# Mutating an antibody Fv against urease subunit beta

The target was urease subunit beta from Mycobacterium bovis: MIPGEIFYGSGDIEMNAAALSRLQMRIINAGDRPVQVGSHVHLPQANRALSFDRATAHGYRLDIPAATAVRFEPGIPQIVGLVPLGGRREVPGLTLNPPGRLDR

The starting binder was an antibody Fv: VH: QVQLQQSGPRLVRPSQTLSLTCAISGDSVSSRLAVWSWIRQSPSRGLEWLGRTYYRGTWSNDYAVSVKSRITVNPDTSRNQFTLQLNSVTPEDTALYYCARAGNPFLVPLIYAFEYWGQGTLVTVSS VL: QSALTQPASVSGSPGQSITISCTGTSSDPGLLSLVNWYQQHPDKAPKVLLYEVSKRPSGVSSRFSGSKSGNTASLTISGLQAEDQADYHCSSDKGLKIWVFGGGTKLTVL

This is the structural model for those sequences.
């Protein structure tokens, strides 16, 4: 979608200003089975079968709609968008404790 | 501008260790944007990637299966260089050896291809 | 054997277009996802012509183009010139960790 998209309200503008630090990253599934990664996952904590620059991904999640996921097929690299985790501090519907909390 | 300058012996006896050095100017061996590789070329096998070293907060290596038991690639941050050590060489290791730099494959704007090459070092393994 | 197969040689006349193939194995899905092409003149290091199948670095002529279909990547050189006489190498990586090269193709300009 358009980076830096503006929403009405000061809080929404600040959260979209954080979108100016969005990244594009190439990820490959080095395992032999498909891996899914949900929208709320703190990306460096994603399944160890995924190869990517986890240090650069620190503090980021996938830039996809809430409650959706990306499926990584074995051996096929994909380019994904990343946004800072914790802009809205959304709680995933899959757990009561956010799995992507940076301070853990 | 990135430049790679190789050095090391051109003649190595069988069973010894082949050691080559690649000095870097115009970049840092510890750049998070780079991957540093050794590649060799021979008439019988063509171009053959041997291994790499790179820094992403900690140092990492990846090695070609064919040489994994014998190869080490080490950075030297104080001299801004990286080295190849290939143990237990045989005449089949005779080749023109190159060092090369590619961009970090996980960062999309970077070019994940060998854009910068050393001048090449022909190493003969012979008794 | 190399996981990438190229013809040993190809030839063409000045002004013609030629295509060099680079075929991966069917057992390695994704092998051709990030194919690079290199040109190598005698006694020189390889020079990158294309990366990510079809992208050209700054300074590379638009006469060089790349494509991929199925399990084969292709380098096309249009408007063949004498200085195009060289060896051409395809490469790709497995898992963004392990690089492989094709066997190389000698292009002769007649």
């Amino acid at each position: 979608m358009i980076p830096g998209e503006i929403f009405y309200g000061s809080g929404d503008i600040e959260m979209n200003a954080a979108a100016l630090s969005r990244l594009q990253m190439r990820i490959i599934n080095a395992g032999d089975r498909p891996v899914q990664v949900g929208s709320h996952v703190h990306l460096p904590q994603a399944n160890r079968a995924l190869s990517f620059d986890r240090a650069t991904a620190h503090g980021y999640r996938l830039d996809i709609p809430a409650a959706t996921a990306v499926r990584f097929e074995p051996g096929i690299p994909q380019i994904v968008g990343l946004v800072p985790l914790g802009g809205r501090r959304e709680v995933p519907g899959l757990t009561l404790n956010p799995p992507g909390r940076l301070d853990r | 501008q990135v430049q790679l300058q190789q050095s090391g012996p051109r003649l190595v006896r069988p069973s010894q260790t082949l050691s080559l050095t690649c000095a870097i100017s115009g970049d840092s061996v510890s750049s998070r944007l780079a991957v540093w590789s050794w590649i060799r070329q021979s008439p019988s096998r063509g171009l053959e990637w041997l291994g790499r070293t790179y820094y992403r907060g900690t140092w990492s290596n990846d090695y070609a299966v064919s040489v994994k038991s014998r190869i080490t690639v080490n950075p030297d941050t104080s001299r801004n260089q990286f080295t190849l050590q290939l143990n237990s060489v045989t005449p089949e290791d005779t080749a023109l050896y190159y060092c090369a730099r590619a961009g970090n494959p996980f960062l999309v704007p970077l070019i994940y291809a060998f854009e910068y090459w050393g001048q090449g070092t022909l190493v003969t393994v012979s008794s | 054997q190399s996981a990438l197969t190229q013809p040993a040689s190809v030839s063409g006349s000045p002004g013609q277009s030629i295509t060099i193939s680079c075929t991966g194995t069917s057992s390695d899905p994704g092998l051709l996802s990030l194919v690079n092409w290199y040109q190598q003149h005698p006694d020189k290091a390889p020079k990158v012509l294309l990366y990510e199948v079809s992208k050209r670095p700054s300074g590379v002529s638009s006469r060089f183009s790349g494509s991929k279909s199925g399990n084969t990547a292709s380098l096309t050189i249009s408007g063949l010139q004498a200085e195009d006489q060289a060896d051409y190498h395809c490469s790709s990586d497995k898992g963004l960790k392990i690089w492989v090269f094709g066997g190389g193709t000698k292009l002769t300009v007649l």

The site centred on target Gln24, Met25 and Arg26 in a strand, with Ile79 and loop residues including Ile28, Asp53 and Pro77 nearby. Heavy-chain CDR-H3 lay against that strand, while the light chain met target Arg26, Ile28 and Pro77. Numbering is sequential along each chain.

All structures and binding outcomes here were computed, not measured.

## Step 1: heavy-chain Val108 to Pro

With heavy-chain Val108 changed to Pro, predicted affinity increased greatly. Both residues packed against target Gln24, Met25 and Ile79, but neighbouring heavy-chain Leu107 now also reached Met25. Proline restricts the backbone, so it may have held CDR-H3 in a shape suited to the strand. This became the running best.

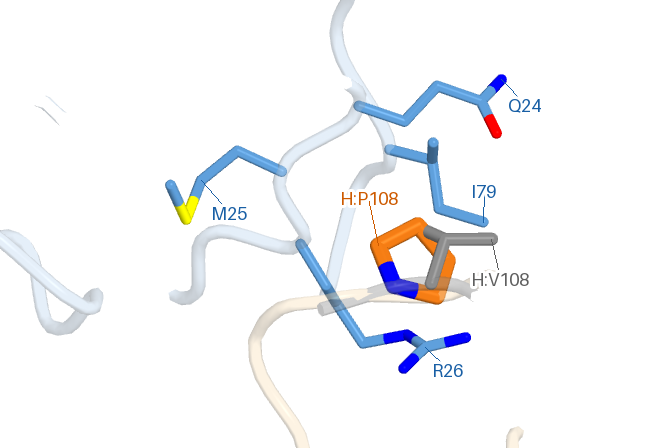
Heavy-chain Val108 (gray) to Pro (orange), with target Gln24, Met25, Arg26 and Ile79 in blue. The close-ups each come from a single predicted structure, whose polar contacts are dashed; the text counts only contacts that most of the models share.

## Step 2: heavy-chain Arg32 to His

The complex bearing heavy-chain Arg32 to His was predicted to be about as tight as the running best. In CDR-H1, arginine had grazed target Ala55, whereas histidine hydrogen-bonded to target Asp53 and Thr56. Light-chain Leu34 lost its packing against target Arg26, perhaps offsetting the gain. Arginine stayed.

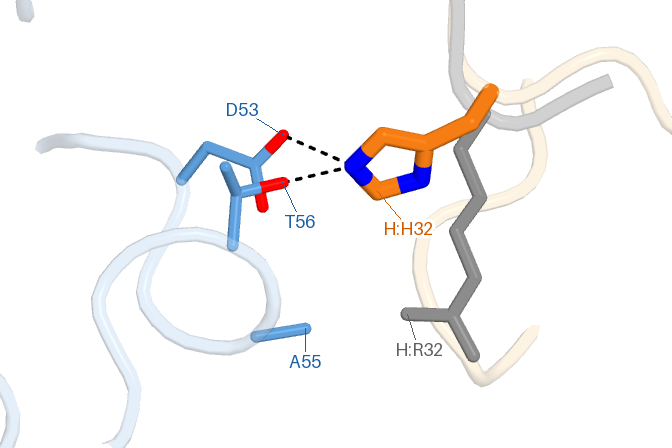
Heavy-chain Arg32 to His, near target Asp53, Ala55 and Thr56.

## Step 3: light-chain Ser33 to Gln and Gly95 to Leu

Modelled binding improved with light-chain Ser33 to Gln and Gly95 to Leu. Position 33, in CDR-L1, rested on target Pro77 either way. In CDR-L3, glycine had scarcely reached target Ile28, while leucine covered both Ile28 and Ala30. That added nonpolar contact was a plausible cause, although this step could not separate the mutations. Both were carried forward.

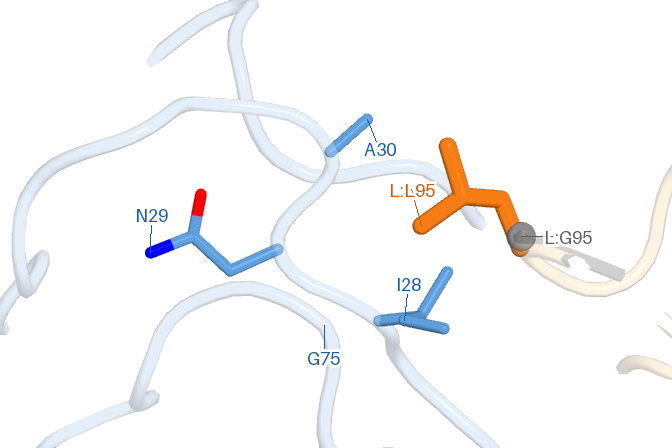
Light-chain Gly95 to Leu, near target Ile28 and Ala30.

## Step 4: heavy-chain Phe106 to Leu

Changing heavy-chain Phe106 to Leu sharply decreased predicted affinity. Leucine kept the backbone hydrogen bond to target Arg26 and packing on Phe52 and Asp53, but lost Ser51. The pose shifted: heavy-chain Arg56 and Asn104 released target Asp53, heavy-chain Leu107 left target Met25, and new CDR-H1 contacts put heavy-chain Asp27 near the like-charged target Glu14. The aromatic ring probably helped seat the loop, and it was retained.

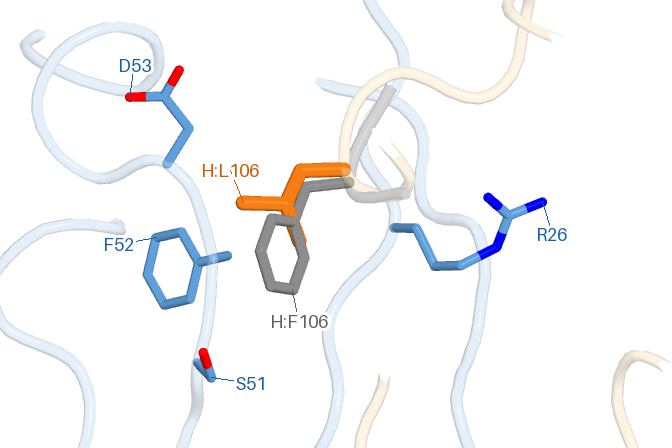
Heavy-chain Phe106 to Leu, near target Arg26, Ser51, Phe52 and Asp53.

## Step 5: light-chain Gln33 to Val

The modelled complex with light-chain Gln33 to Val was likely no tighter or looser than the running best. Valine lay on target Pro77 as glutamine had. Heavy-chain Arg32 gained a salt bridge to target Asp12 without evident benefit, and glutamine stayed.

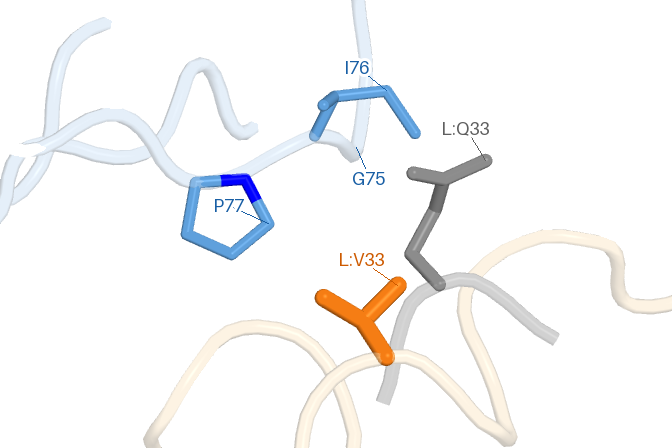
Light-chain Gln33 to Val, near target Gly75, Ile76 and Pro77.

## Step 6: heavy-chain Pro108 to Val and light-chain Gln33 to Leu

Predicted binding was impaired by heavy-chain Pro108 to Val together with light-chain Gln33 to Leu. Both positions kept their partners, but heavy-chain Leu107 came off target Met25. This reversal of step 1 cast suspicion on the valine without isolating it. Neither mutation was kept.

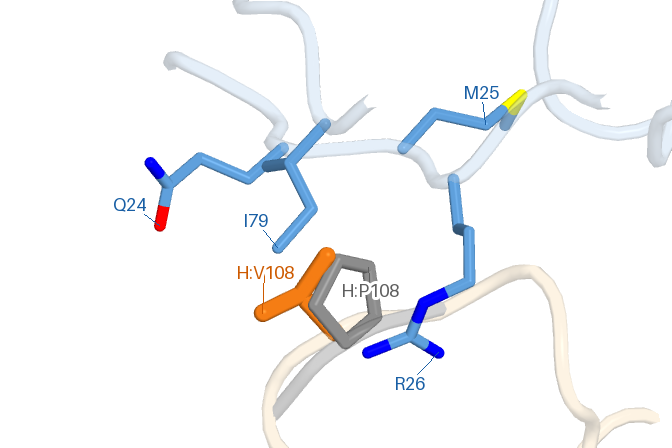
Heavy-chain Pro108 to Val, near target Gln24, Met25 and Ile79.

## Step 7: heavy-chain Pro105 to Gln

Computed affinity held when heavy-chain Pro105 became Gln. The hydrogen bond to target Arg26 survived, as one might expect of a backbone contact. Heavy-chain Val2 gained packing on target Asp12, while heavy-chain Asp27 approached the similarly negative target Asp12 and Glu14. The running best was unchanged.

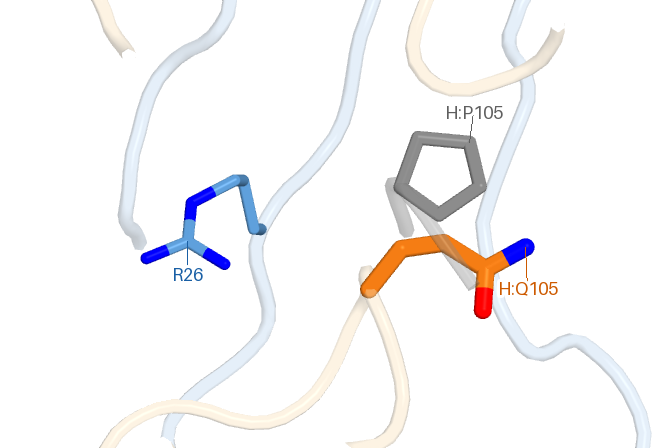
Heavy-chain Pro105 to Gln, near target Arg26.

## Step 8: heavy-chain Asn104 to Lys

The complex bearing heavy-chain Asn104 to Lys was predicted to be far looser than the running best. Asparagine had hydrogen-bonded to target Asp53. Lysine might seem a natural partner for that carboxylate, but the variant could not be placed reliably, leaving no contacts to interpret. It was dropped.

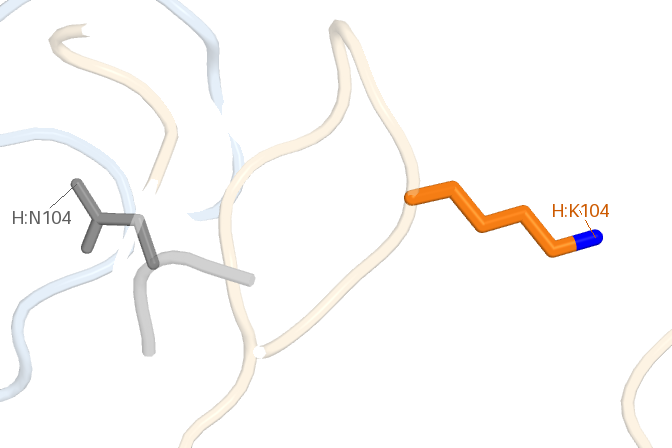
Heavy-chain Asn104 to Lys, with the old binder superimposed on the new pose.

## Step 9: heavy-chain Leu107 to Met and light-chain Leu95 to Asn

Modelled binding was severely impaired by heavy-chain Leu107 to Met with light-chain Leu95 to Asn. Methionine gave up target Met25 and only brushed Pro3 and Gln24, while asparagine kept target Ala30 but lost Ile28. Either loss of hydrophobic packing could have contributed, and both leucines stayed.

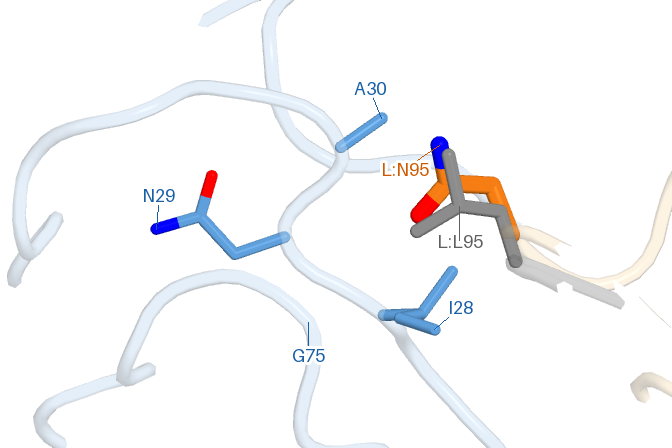
Light-chain Leu95 to Asn, near target Ile28 and Ala30.

## Step 10: light-chain Gln33 to Ser

Returning light-chain Gln33 to Ser left predicted affinity about level. Serine still sat against target Pro77. Since undoing this half of step 3 cost nothing evident, light-chain Leu95 probably accounted for that earlier gain. The running best kept glutamine.

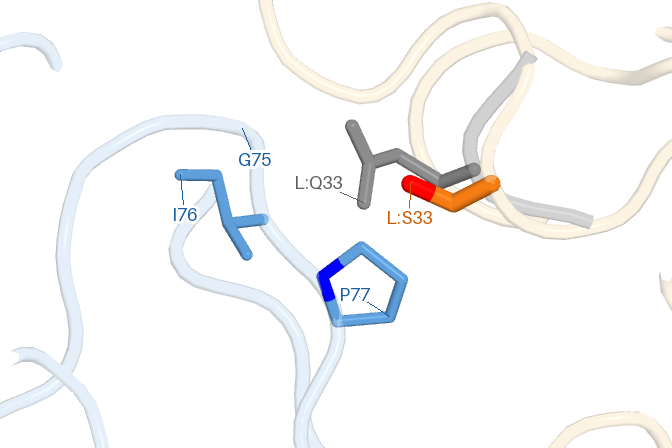
Light-chain Gln33 to Ser, near target Gly75, Ile76 and Pro77.

## Step 11: heavy-chain Pro109 to Asn

With heavy-chain Pro109 to Asn, the complex was predicted to be tighter than the running best. The pose shifted, but neither residue touched the target consistently, so contacts did not explain the gain. Freeing the backbone beside heavy-chain Pro108 may have let CDR-H3 settle better. The mutation was carried forward.

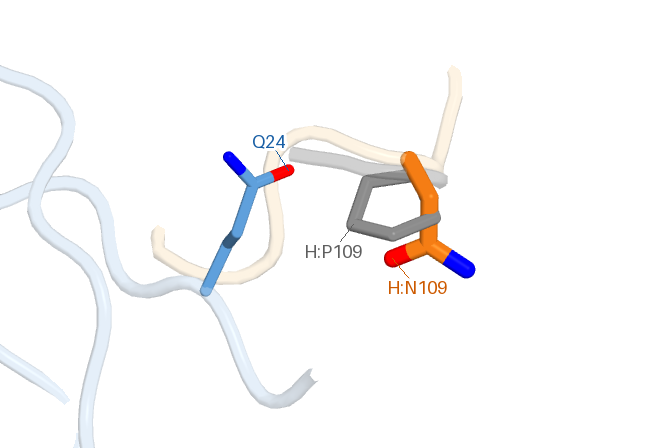
Heavy-chain Pro109 to Asn, near target Gln24.

## Step 12: light-chain Glu52 to Gln

Computed binding was preserved under light-chain Glu52 to Gln. The pose moved, and this CDR-L2 residue traded its salt bridge with target Arg26 for a hydrogen bond. A neutral polar partner apparently sufficed for that arginine. Glutamate stayed.

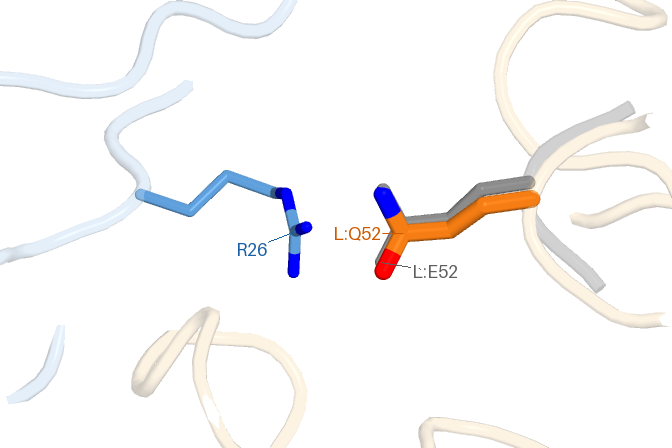
Light-chain Glu52 to Gln, near target Arg26.

## Step 13: heavy-chain Leu107 to Asn and Pro108 to Tyr

Predicted affinity fell steeply with heavy-chain Leu107 to Asn and Pro108 to Tyr. Asparagine made no lasting contact, and tyrosine hydrogen-bonded to target Gln24, but neither packed on Met25. In the shifted pose, heavy-chain Arg56, Asn104 and Phe106 all lost target Asp53. The blame could not be divided, and both mutations were discarded.

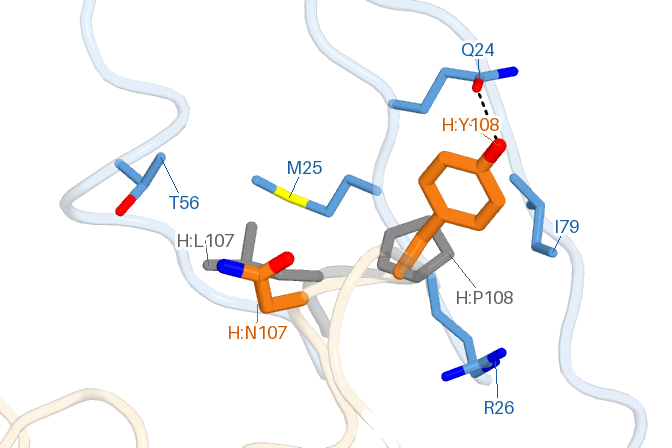
Heavy-chain Leu107 to Asn and Pro108 to Tyr, near target Gln24, Met25 and Ile79.

## Step 14: heavy-chain Pro108 to Val

The complex with heavy-chain Pro108 to Val alone was expected to be looser than the running best. Valine still covered target Gln24, Met25 and Ile79, but the pose shifted and CDR-H1 reached target Leu102 and Asp103. With the same local partners, proline's advantage seemed to be conformational. Proline stayed.

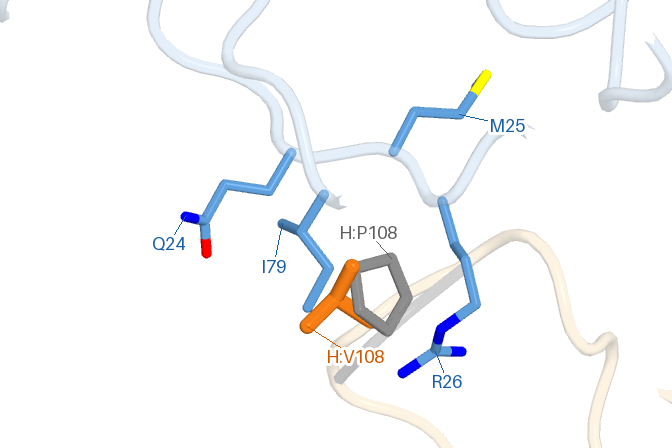
Heavy-chain Pro108 to Val, near target Gln24, Met25 and Ile79.

## Step 15: heavy-chain Pro108 to Val and light-chain Leu95 to Asn

Predicted binding was greatly impaired when heavy-chain Pro108 to Val was joined by light-chain Leu95 to Asn. As the pose moved, valine exchanged target Met25 for Arg26, and asparagine lost target Ile28. The drop exceeded that for valine alone, again suggesting that the leucine mattered. Neither was adopted.

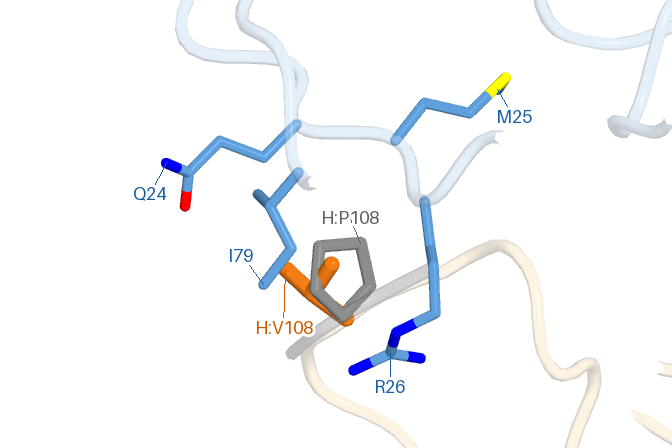
Heavy-chain Pro108 to Val, near target Gln24, Met25, Arg26 and Ile79.

## Step 16: heavy-chain Pro108 to Trp

As a result of heavy-chain Pro108 to Trp, computed affinity decreased greatly. Tryptophan packed on target Gln24 and hydrogen-bonded to its backbone, but lost Met25 and Ile79. As in step 13, the pose shifted and the heavy chain's hold on target Asp53 broke, suggesting that a bulky ring displaced the loop. It was rejected.

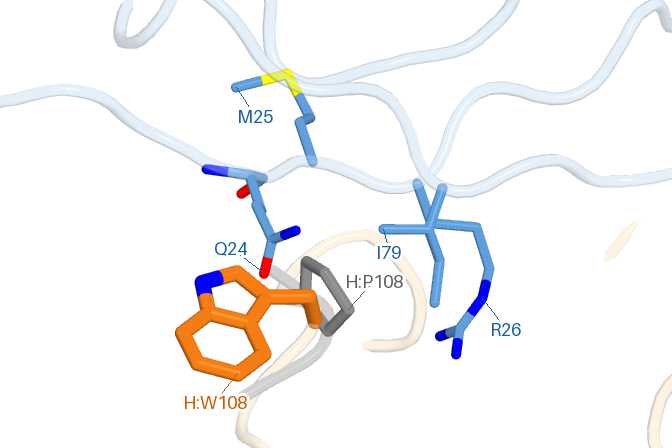
Heavy-chain Pro108 to Trp, near target Gln24, Met25 and Ile79.

## Step 17: heavy-chain Asn104 to Ser and light-chain Leu95 to Asn

The modelled complex bearing heavy-chain Asn104 to Ser and light-chain Leu95 to Asn was likely looser than the running best. The shorter serine lost the hydrogen bond to target Asp53, and asparagine again missed target Ile28; either could have mattered. CDR-H1 met target Glu5, Ile6 and Tyr8 in a shifted pose, apparently without compensating. Neither mutation was kept.

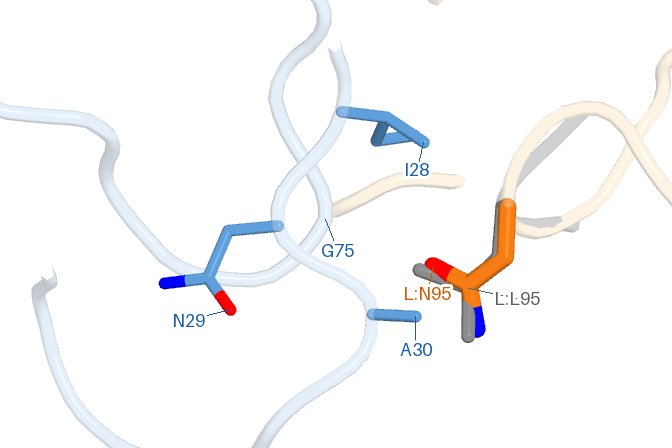
Light-chain Leu95 to Asn, near target Ile28 and Ala30.

## Step 18: light-chain Pro29 to Ile and Gln33 to Val

Predicted binding was preserved with light-chain Pro29 to Ile and Gln33 to Val. Isoleucine packed against target Ile76, which proline had only skimmed, and valine remained on target Pro77 as the pose shifted. The extra CDR-L1 packing brought no clear benefit, so the running best stood.

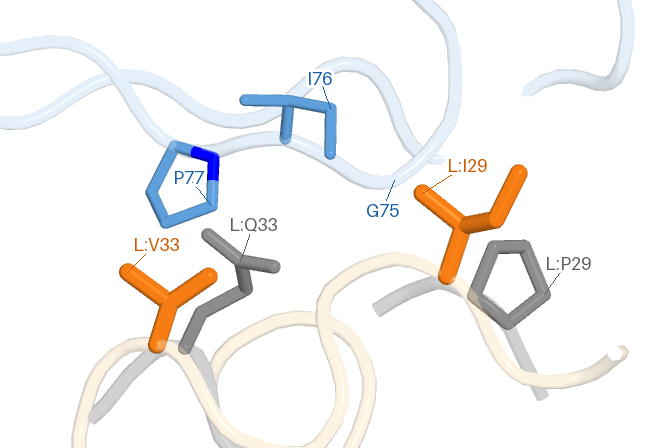
Light-chain Pro29 to Ile and Gln33 to Val, near target Ile76 and Pro77.

## Step 19: heavy-chain Phe106 to Tyr

Computed affinity held with heavy-chain Phe106 to Tyr. Despite a shift in pose, tyrosine kept the backbone hydrogen bond to target Arg26 and the packing on Ser51, Phe52 and Asp53. Set against leucine in step 4, this suggested a preference for an aromatic ring. Phenylalanine stayed.

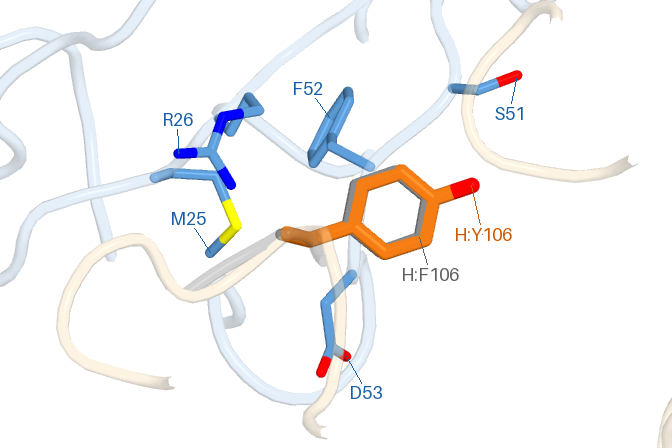
Heavy-chain Phe106 to Tyr, near target Arg26, Ser51, Phe52 and Asp53.

## The final design

The overall best came from step 11: VH: QVQLQQSGPRLVRPSQTLSLTCAISGDSVSSRLAVWSWIRQSPSRGLEWLGRTYYRGTWSNDYAVSVKSRITVNPDTSRNQFTLQLNSVTPEDTALYYCARAGNPFLPNLIYAFEYWGQGTLVTVSS VL: QSALTQPASVSGSPGQSITISCTGTSSDPGLLQLVNWYQQHPDKAPKVLLYEVSKRPSGVSSRFSGSKSGNTASLTISGLQAEDQADYHCSSDKLLKIWVFGGGTKLTVL

It carried heavy-chain Val108 to Pro and Pro109 to Asn, with light-chain Ser33 to Gln and Gly95 to Leu. It was predicted to bind far better than the start, through a confidently modelled interface.

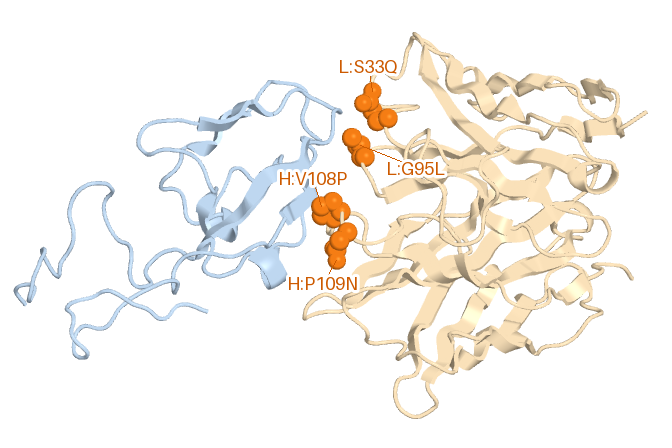
The final complex, with the target pale blue, the binder pale orange and the mutated side chains as orange spheres.

## What this target wants from a binder

In the heavy chain, the predictions favored an aromatic residue at 106 against target Ser51 to Asp53, Leu107 on target Met25, and compact, rigid Pro108 over target Gln24, Met25 and Ile79. They preferred Asn to Pro at heavy-chain 109, for no visible reason. The best design also held target Asp53 through heavy-chain Arg56 and Asn104.

In the light chain, they favored hydrophobic Leu95 against target Ile28 and Ala30. Light-chain 52 accepted Glu or Gln opposite target Arg26, and light-chain 33 accepted Ser, Gln or Val.

The predictions argued against lysine at heavy-chain 104, leucine at 106, and valine or bulky rings at 108. Asparagine at light-chain 95 also fared poorly, though it was only tried in pairs. New peripheral contacts did not make up for disturbed packing around target Met25 and Ile28 or a lost hold on target Asp53.